Student: The target is a GED domain-containing protein from the TACK group: MAEEAPQATRRGQLEEARRALELALRELEEYRKDRETLRLRDACEKGWLAALLATDVLLAKHGFKKPESYAERRTLLRELEKKVPETAELGLRDRFGARGYYLHILGYHEGSLKDEEVAEELEKVKKYVEDVEKLLET

The starting antibody Fv is: VH: QVQLVQSGAEVKKPGASVKVSCKASGYTFRHYITHWVRQAPGQGLEWMGYIWAMIEIIKYNEKFKGKATMTSDTSASTAYMELSSLRSDDTAVYYCARSDYFSYSLEYWGQGTTVTVSS VL: DIVMTQSPSTLSASVGDRVTITCKASQSVGDDLAWYQQKPGKAPKLLISDATTLQSGVPSRFSGSGSGTEFTLTISSLQPDDFATYFCQQYDDSPLTFGQGTKLEIK

Structure prediction before any mutation:
């Protein structure tokens, strides 16, 4: 059903992922103005959340149970490759993994990314979300 | 320990408005989703919507758009719900409740706020 | 909206009985189903999430089963504390919707 209103709880919707990414980009812009390091960590947190939400939407569309960890998401993405070989061709599992390392570990928890690096990571999240959106349309 | 404490009971006349508060403690407010649920006397539970401060999303059950306005104050760890143009059939207990984004099941609940609308 | 229909609306039972409450969704909700217990004058309490996951502190006599459109809450041996109203709730699609409730009364 493609005509649903914006949904708060549906795994089949990307609205929350896109909103998280929008806010991540806003936090990055605010960092560039005031140089508050917590803004950069917040941008990373929201960028990582966008990747998580998009992944969960894709997994839910294909009947997988809600994942409870980073590792479980990678496992389920590997299983998804058997059902939807295009996800392997797009490298979604590895791209998701890399966003976890850079945005979640280095960016959010360690605070060790520079704003240029965060910008690069957020662009990769944007493309990841766009690729998930295309897969959901098929 | 996770706790949601709501503002006290309200008695209102038709046409008035009311603002119910829900103060969170024991967790980082913006990381979780705060829902509002109503229960009319002797009736079941009805989801009204939620607010997720971290990503600035507010979602309404379409039935309550225009009736309810949800806001939050992250610095005070408090969610608010305002009901406008009150009618007698708005008489109910209004609950806030918390979920996460994995499972929108309502793990923690406030004690409820009774709103009575009578002439 | 996804309509959640509980049966029965009222159930009379005795301490020690095994009881079963069912919940049917108007369309598949996968495993996105919760069960709540509510006593008069109190907020609902989450018993089971994701159709089968027992919440911390909830007695093991409570169990949930089912997926898709049909779900069951079972209490294996009723205790006096279990007389209450029970609600199912789906969270697969907005708006979140509850069943109409099942009042469990002492026989």
């Amino acid at each position: 059903m493609a005509e649903e209103a914006p949904q708060a709880t549906r795994r089949g919707q990307l609205e929350e992922a896109r909103r998280a990414l929008e806010l991540a980009l806003r936090e990055l812009e605010e960092y560039r103005k005031d140089r508050e390091t917590l803004r950069l960590r917040d941008a990373c947190e929201k960028g990582w959340l966008a990747a998580l939400l998009a992944t969960d939407v894709l997994l839910a569309k294909h009947g997988f149970k809600k994942p409870e960890s980073y590792a479980e998401r990678r496992t389920l993405l590997r299983e998804l490759e058997k059902k939807v070989p295009e996800t392997a061709e797009l490298g979604l599992r590895d791209r998701f993994g890399a966003r976890g390392y850079y945005l979640h570990i280095l960016g959010y928890h360690e605070g060790s990314l520079k704003d240029e690096e965060v910008a690069e990571e957020l662009e990769k999240v944007k493309k990841y979300v766009e690729d998930v959106e295309k897969l959901l349309e098929t | 320990q996770v706790q949601l404490v709501q503002s006290g009971a309200e008695v209102k006349k038709p046409g008035a408005s009311v603002k119910v508060s829900c103060k969170a403690s024991g967790y980082t407010f913006r990381h979780y989703i705060t829902h509002w649920v109503r229960q009319a006397p002797g009736q079941g539970l009805e989801w009204m919507g939620y607010i997720w401060a971290m990503i600035e999303i507010i979602k309404y059950n379409e039935k309550f758009k225009g009736k309810a306005t949800m806001t939050s104050d992250t610095s005070a760890s408090t969610a608010y719900m305002e009901l406008s143009s009150l009618r007698s059939d708005d008489t109910a207990v209004y609950y806030c409740a918390r979920s996460d984004y994995f499972s929108y099941s309502l793990e923690y609940w406030g004690q409820g706020t009774t709103v009575t609308v009578s002439s | 909206d996804i309509v959640m229909t509980q049966s029965p609306s009222t159930l009379s039972a005795s301490v020690g009985d095994r009881v079963t409450i069912t919940c049917k969704a108007s369309q598949s909700v996968g495993d996105d189903l919760a069960w709540y217990q509510q006593k008069p004058g109190k907020a609902p309490k989450l018993l089971i999430s994701d159709a089968t996951t027992l919440q911390s502190g909830v007695p093991s006599r409570f169990s949930g089963s089912g997926s898709g459109t049909e779900f069951t809450l079972t209490i294996s041996s009723l205790q006096p504390d279990d007389f209450a109203t029970y609600f199912c709730q789906q969270y697969d699609d907005s708006p979140l919707t509850f069943g109409q409730g099942t009042k469990l009364e002492i026989k």

How does it sit on the target?

Tutor: The prediction cannot place it reliably, so there are no contacts to describe yet. Every structure and outcome here is computed, and none comes from a measurement. Residues are numbered sequentially along each chain, not by an antibody scheme. Each mutant is compared with the template, meaning the best design so far.

Student: What does heavy-chain K59L do?

Tutor: It underperforms in silico and is dropped. The change removes a positive charge from CDR-H2, but neither version has a dependable pose, so contacts cannot say why.

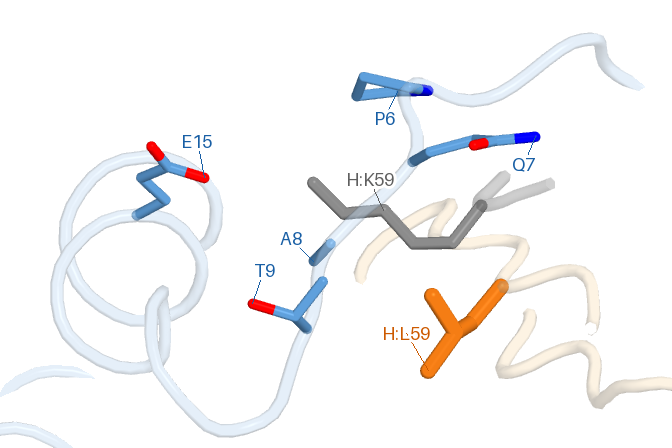
Heavy-chain K59L, with the old side chain gray, the new one orange, and target residues including Gln7 and Glu15 blue. Dashes in these pictures mark polar contacts in a single prediction; the description keeps to bonds found in a majority of the models.

Student: What about heavy-chain I55W + light-chain D50Y?

Tutor: This mutant also underperforms in silico, and the start remains the template. Larger aromatics in CDR-H2 and CDR-L2 leave the placement uncertain and the result unexplained.

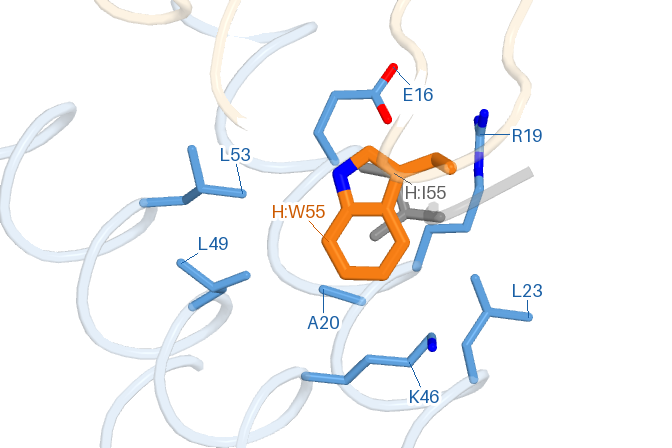
Heavy-chain I55W with target Glu16, Arg19, Ala20 and Leu23.

Student: And light-chain S94F?

Tutor: It outperforms the start by a wide margin in silico and becomes the template. The antibody now adopts a credible pose, with Phe94 of CDR-L3 resting against target Arg10. The ring probably supplies a packing surface that serine is too small to offer.

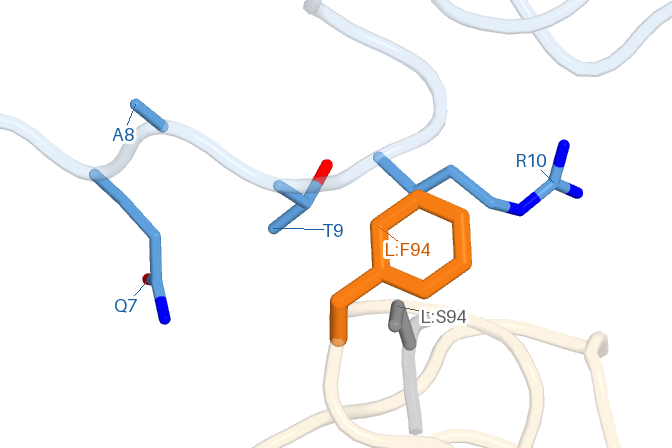
Light-chain S94F with target Gln7, Ala8, Thr9 and Arg10.

Student: How does heavy-chain D100W + light-chain D92S fare?

Tutor: In silico it underperforms, so neither change is kept. In CDR-H3, Asp100 forms a salt bridge with target Lys66, whereas tryptophan only grazes the target. Light-chain Ser92 makes backbone hydrogen bonds with target Ala8 and Thr9, replacing Asp92's bond with Arg10. Losing the acids may be the cost, but their effects cannot be separated.

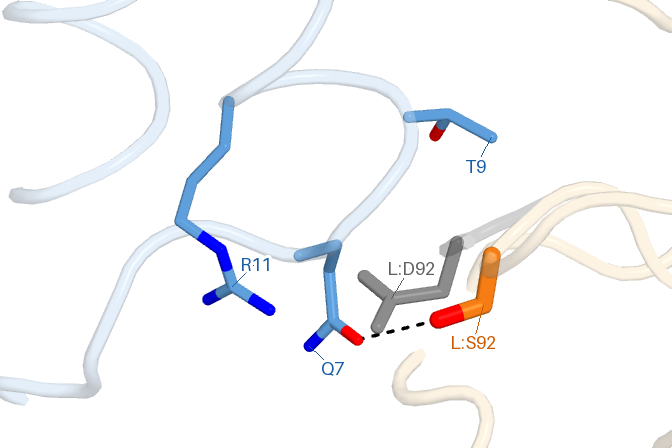
Light-chain D92S with target Gln7, Thr9 and Arg11.

Student: What happens with heavy-chain F102N + Y104G?

Tutor: The pair underperforms in silico and is set aside. Heavy-chain Phe102 lies against target Asp56, Lys65, Lys66 and Pro67, while asparagine keeps only Lys66. Glycine gives up Tyr104's packing against target Arg10 and its hydrogen bond to Glu16. The pose shifts too, suggesting that CDR-H3 cannot spare both rings at once.

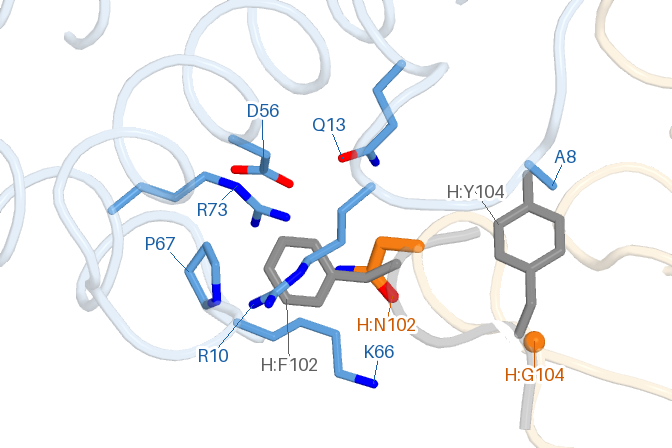
Heavy-chain F102N + Y104G with target Arg10, Asp56, Lys66 and Pro67.

Student: And heavy-chain F102N + light-chain D93Y?

Tutor: This one strongly outperforms the template in silico, and both changes carry forward. Where light-chain Asp93 touches target Thr9, tyrosine spreads over Pro6, Gln7 and Ala8 and hydrogen-bonds to Arg11. Heavy-chain Asn102 trades phenylalanine's packing for a hydrogen bond to the backbone of target Pro67. Elsewhere, heavy-chain Arg30 and His31 gain hydrogen bonds to target Tyr108 and Glu45, respectively. Broader coverage of the target's N-terminal loop plausibly helps, though neither change can claim the credit alone.

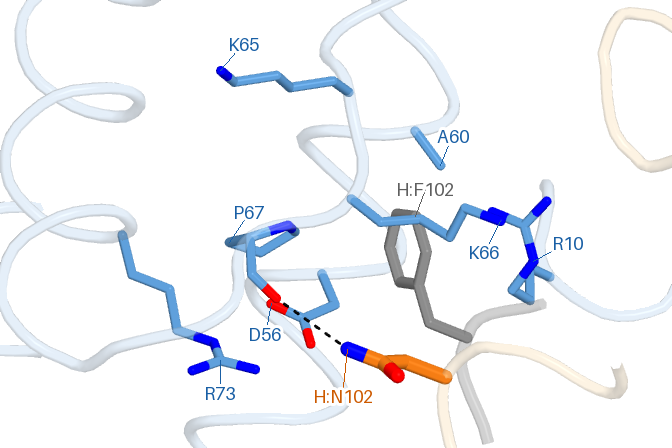
Heavy-chain F102N with target Asp56, Lys65, Lys66 and Pro67.

Student: What comes of light-chain Y93M + F94Y?

Tutor: It performs about the same in silico, so the template stands. Met93 still covers target Gln7 and Ala8 but loses Pro6 and the Arg11 hydrogen bond, which therefore look dispensable. Tyr94 preserves the backbone pairing with target Gln7.

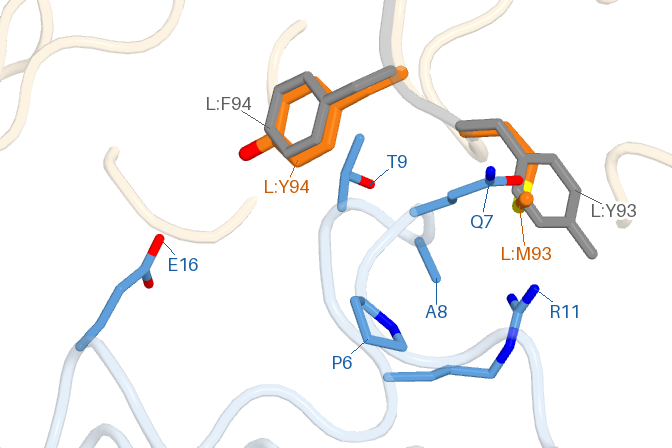
Light-chain Y93M + F94Y with target Pro6, Gln7, Ala8, Thr9 and Arg11.

Student: And light-chain F94Y alone?

Tutor: Again the mutant is roughly level in silico, and Phe94 stays. Either residue pairs its backbone with target Gln7 and lies against Gln7 and Thr9. Tyrosine adds contact with target Ala8, to no evident benefit.

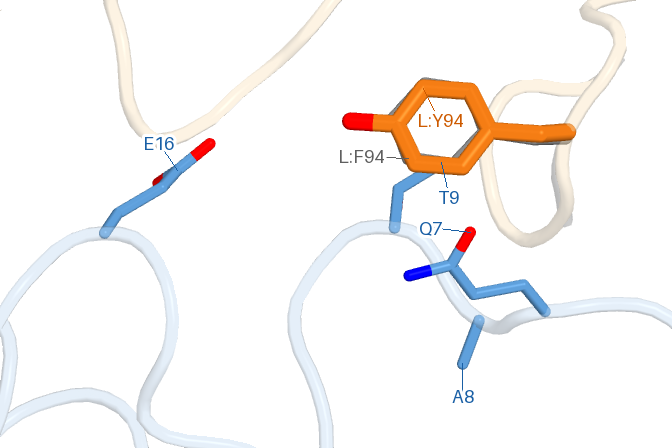
Light-chain F94Y with target Gln7, Ala8 and Thr9.

Student: How about heavy-chain Y101L + light-chain Y93R?

Tutor: It underperforms badly in silico and is discarded. Heavy-chain Tyr101 sits against target Leu53 and hydrogen-bonds to Arg73, while leucine hardly reaches either. Light-chain Arg93 merely brushes the loop that tyrosine covers. Tyrosine's broad ring and polar tip seem suited to these mixed surfaces, but either change could dominate the loss.

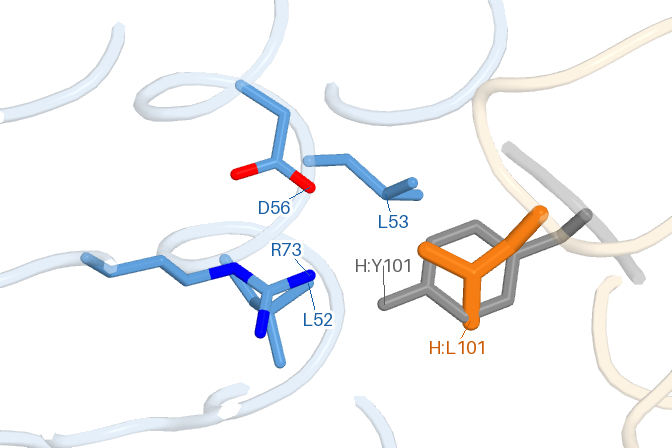
Heavy-chain Y101L with target Leu52, Leu53, Asp56 and Arg73.

Student: What does light-chain D92K do?

Tutor: In silico it underperforms by a large margin, so Asp92 remains. The backbone hydrogen bonds with target Thr9 survive, but the salt bridge with target Arg11 disappears. That points to charge, since lysine puts a positive group where an acid complements the arginine.

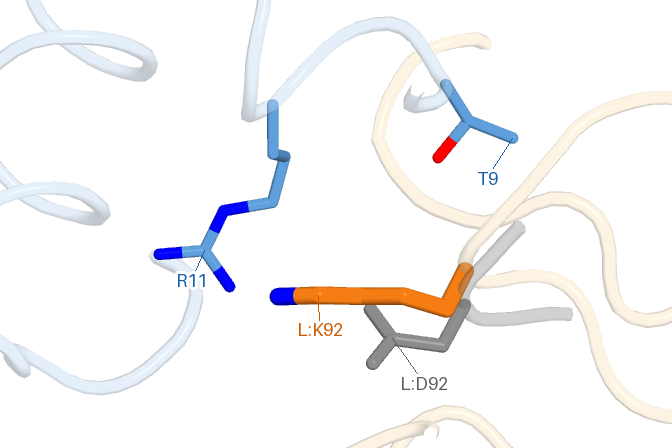
Light-chain D92K with target Thr9 and Arg11.

Student: And heavy-chain H31R?

Tutor: It roughly matches the template in silico and is not adopted. In CDR-H1, arginine turns histidine's hydrogen bond with target Glu45 into a salt bridge and also bonds to target Tyr108. However, heavy-chain Arg30 loses its own bond to Tyr108, so gain and loss may cancel.

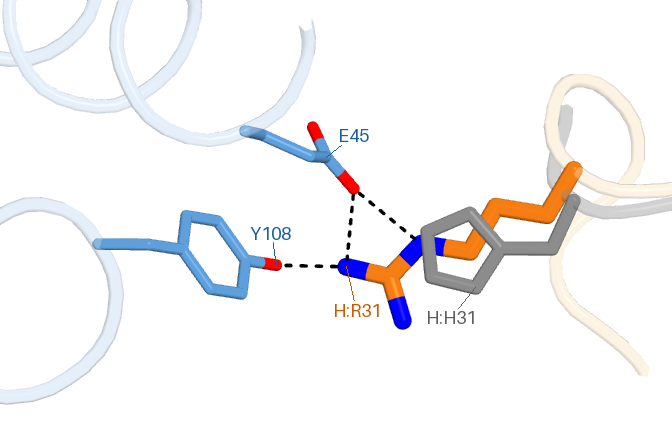
Heavy-chain H31R with target Glu45 and Tyr108.

Student: Where does heavy-chain Y101D + N102Y land?

Tutor: It heavily underperforms in silico, leaving the template unchanged. Asp101 loses tyrosine's contacts with target Leu53 and Arg73 and brings a negative charge close to target Asp56. Tyr102 packs widely, against target Arg10, Asp56 and Lys65 through Pro67, yet CDR-H1 loses its hydrogen bonds to Glu45 and Tyr108. Both mutants lacking Tyr101 fare very poorly, which implicates that residue without isolating it.

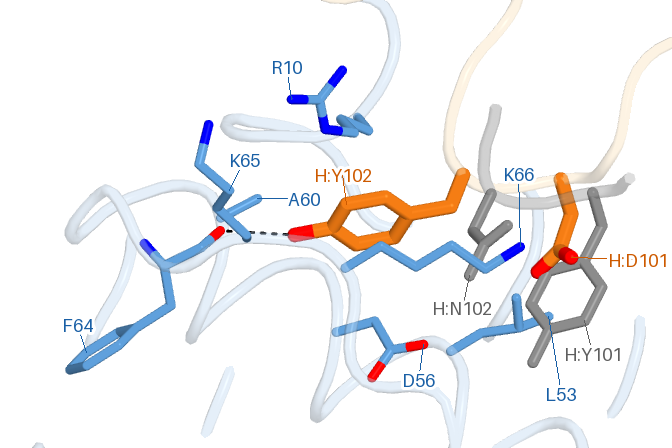
Heavy-chain Y101D + N102Y with target Arg10, Leu53, Asp56 and Lys66.

Student: What about heavy-chain I55Y?

Tutor: This mutant sharply underperforms in silico, and Ile55 is retained. Isoleucine nestles against target Glu16 and Ala20, with a backbone hydrogen bond to Arg19. Tyrosine moves over to target Lys46 and Leu49, while heavy-chain Met54 loses Leu49 and CDR-H1 loses its bonds to Glu45. The ring is probably too bulky, disturbing its neighbours.

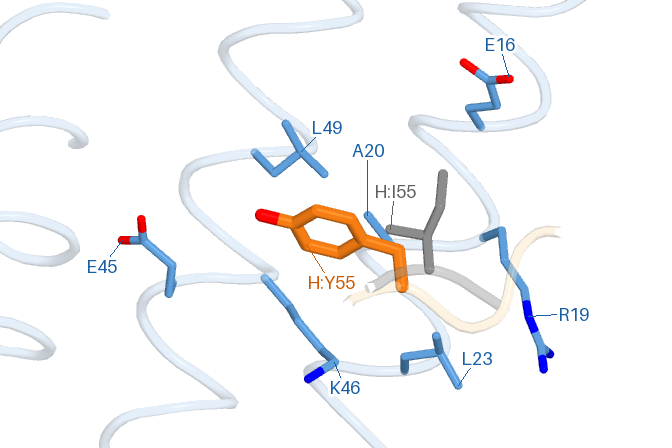
Heavy-chain I55Y with target Glu16, Ala20, Lys46 and Leu49.

Student: How does heavy-chain W52L + I57S do?

Tutor: It outperforms in silico and becomes the template. Leu52 only skims the target, whereas tryptophan presses on Glu16, Leu49 and Leu53. Ser57 gives up isoleucine's contact with target Arg19 but adds a hydrogen bond to Glu16. Heavy-chain Ile55 and Tyr101 gain packing against target Arg19 and Leu52, respectively, and heavy-chain Asp100 replaces light-chain Asp32 as the partner of target Lys66. Smaller side chains may let the loops settle, and a hydroxyl suits glutamate, but the two changes are not tested separately.

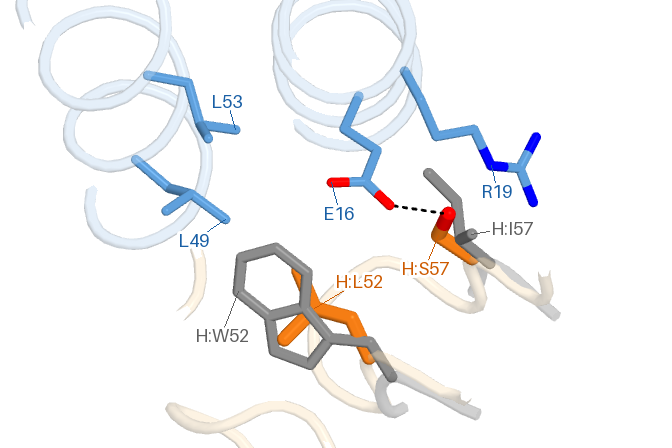
Heavy-chain W52L + I57S with target Glu16, Arg19, Leu49 and Leu53.

Student: And heavy-chain E56Q + K59Q?

Tutor: There is little difference in silico, so the template holds. The glutamines give up Glu56's salt bridge with target Arg19 and Lys59's hydrogen bond to target Gln7. Those links apparently add little, perhaps because water competes for them.

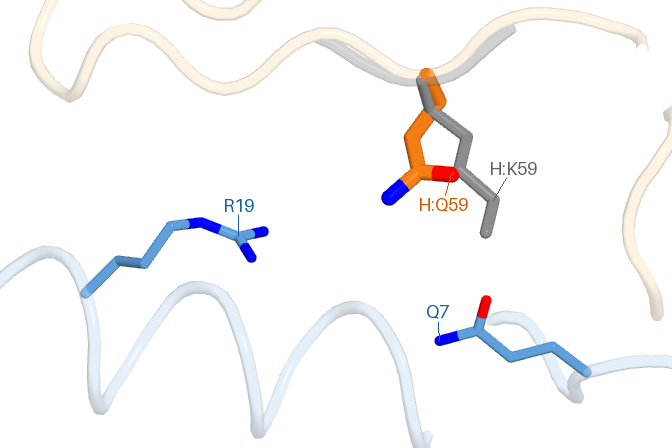
Heavy-chain K59Q with target Gln7 and Arg19.

Student: What happens with heavy-chain I55G?

Tutor: It underperforms severely in silico and is not kept. Glycine preserves the backbone hydrogen bond to target Arg19 but loses all of isoleucine's packing along Glu16, Arg19, Ala20 and Leu23. Together with the tyrosine result, this suggests that the helix calls for a medium-sized hydrophobic side chain.

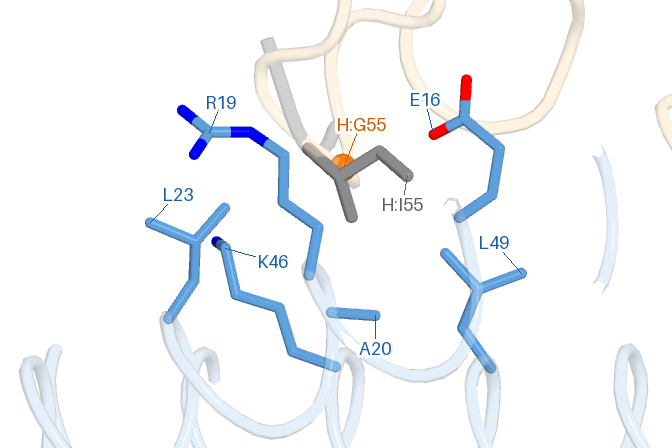
Heavy-chain I55G with target Glu16, Arg19, Ala20 and Leu23.

Student: Which design is best overall?

Tutor: The one carrying heavy-chain W52L + I57S + F102N and light-chain D93Y + S94F. It far outperforms the start in silico and has a confidently predicted interface.

Its sequence is: VH: QVQLVQSGAEVKKPGASVKVSCKASGYTFRHYITHWVRQAPGQGLEWMGYILAMIESIKYNEKFKGKATMTSDTSASTAYMELSSLRSDDTAVYYCARSDYNSYSLEYWGQGTTVTVSS VL: DIVMTQSPSTLSASVGDRVTITCKASQSVGDDLAWYQQKPGKAPKLLISDATTLQSGVPSRFSGSGSGTEFTLTISSLQPDDFATYFCQQYDYFPLTFGQGTKLEIK

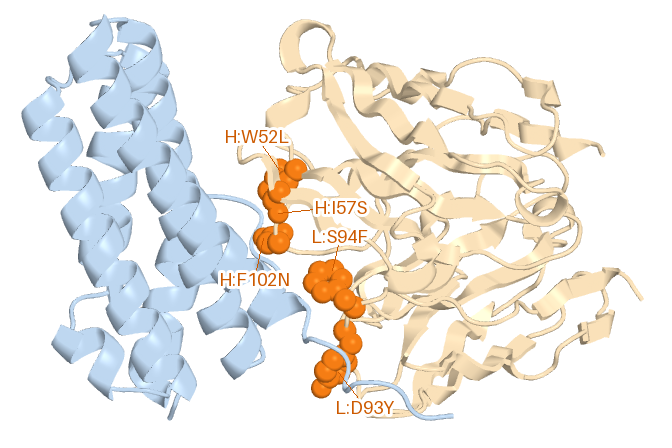
The whole final complex, with the target pale blue, the binder pale orange, and side chains that differ from the start as orange spheres.

Student: So what does this target want from a binder?

Tutor: Along the target's N-terminal stretch, the predictions favor a CDR-L3 that pairs backbones with Gln7 and Thr9 and adds side-chain packing. That means an aromatic at light-chain 94, with tyrosine or methionine at 93. Aspartate is preferred at light-chain 92, probably because target arginines lie nearby, although its Arg11 salt bridge is not seen in the final model.

Against the helices, they favor isoleucine at heavy-chain 55 and, less directly, tyrosine at 101, which covers target Leu49, Leu52 and Leu53 and bonds to Arg73. The smaller heavy-chain Leu52 and Ser57 are favored as a pair. Polar contacts complete the modelled interface: heavy-chain Arg30 and His31 meet target Glu45, Asp100 meets target Lys66, and Asn102 meets target Asp56.

The predictions argue against lysine at light-chain 92, glycine or a large ring at heavy-chain 55, and combinations that remove heavy-chain Tyr101. Heavy-chain 31, 56 and 59 tolerate some polar substitutions, so a salt bridge gained or lost there is a poor guide to predicted binding.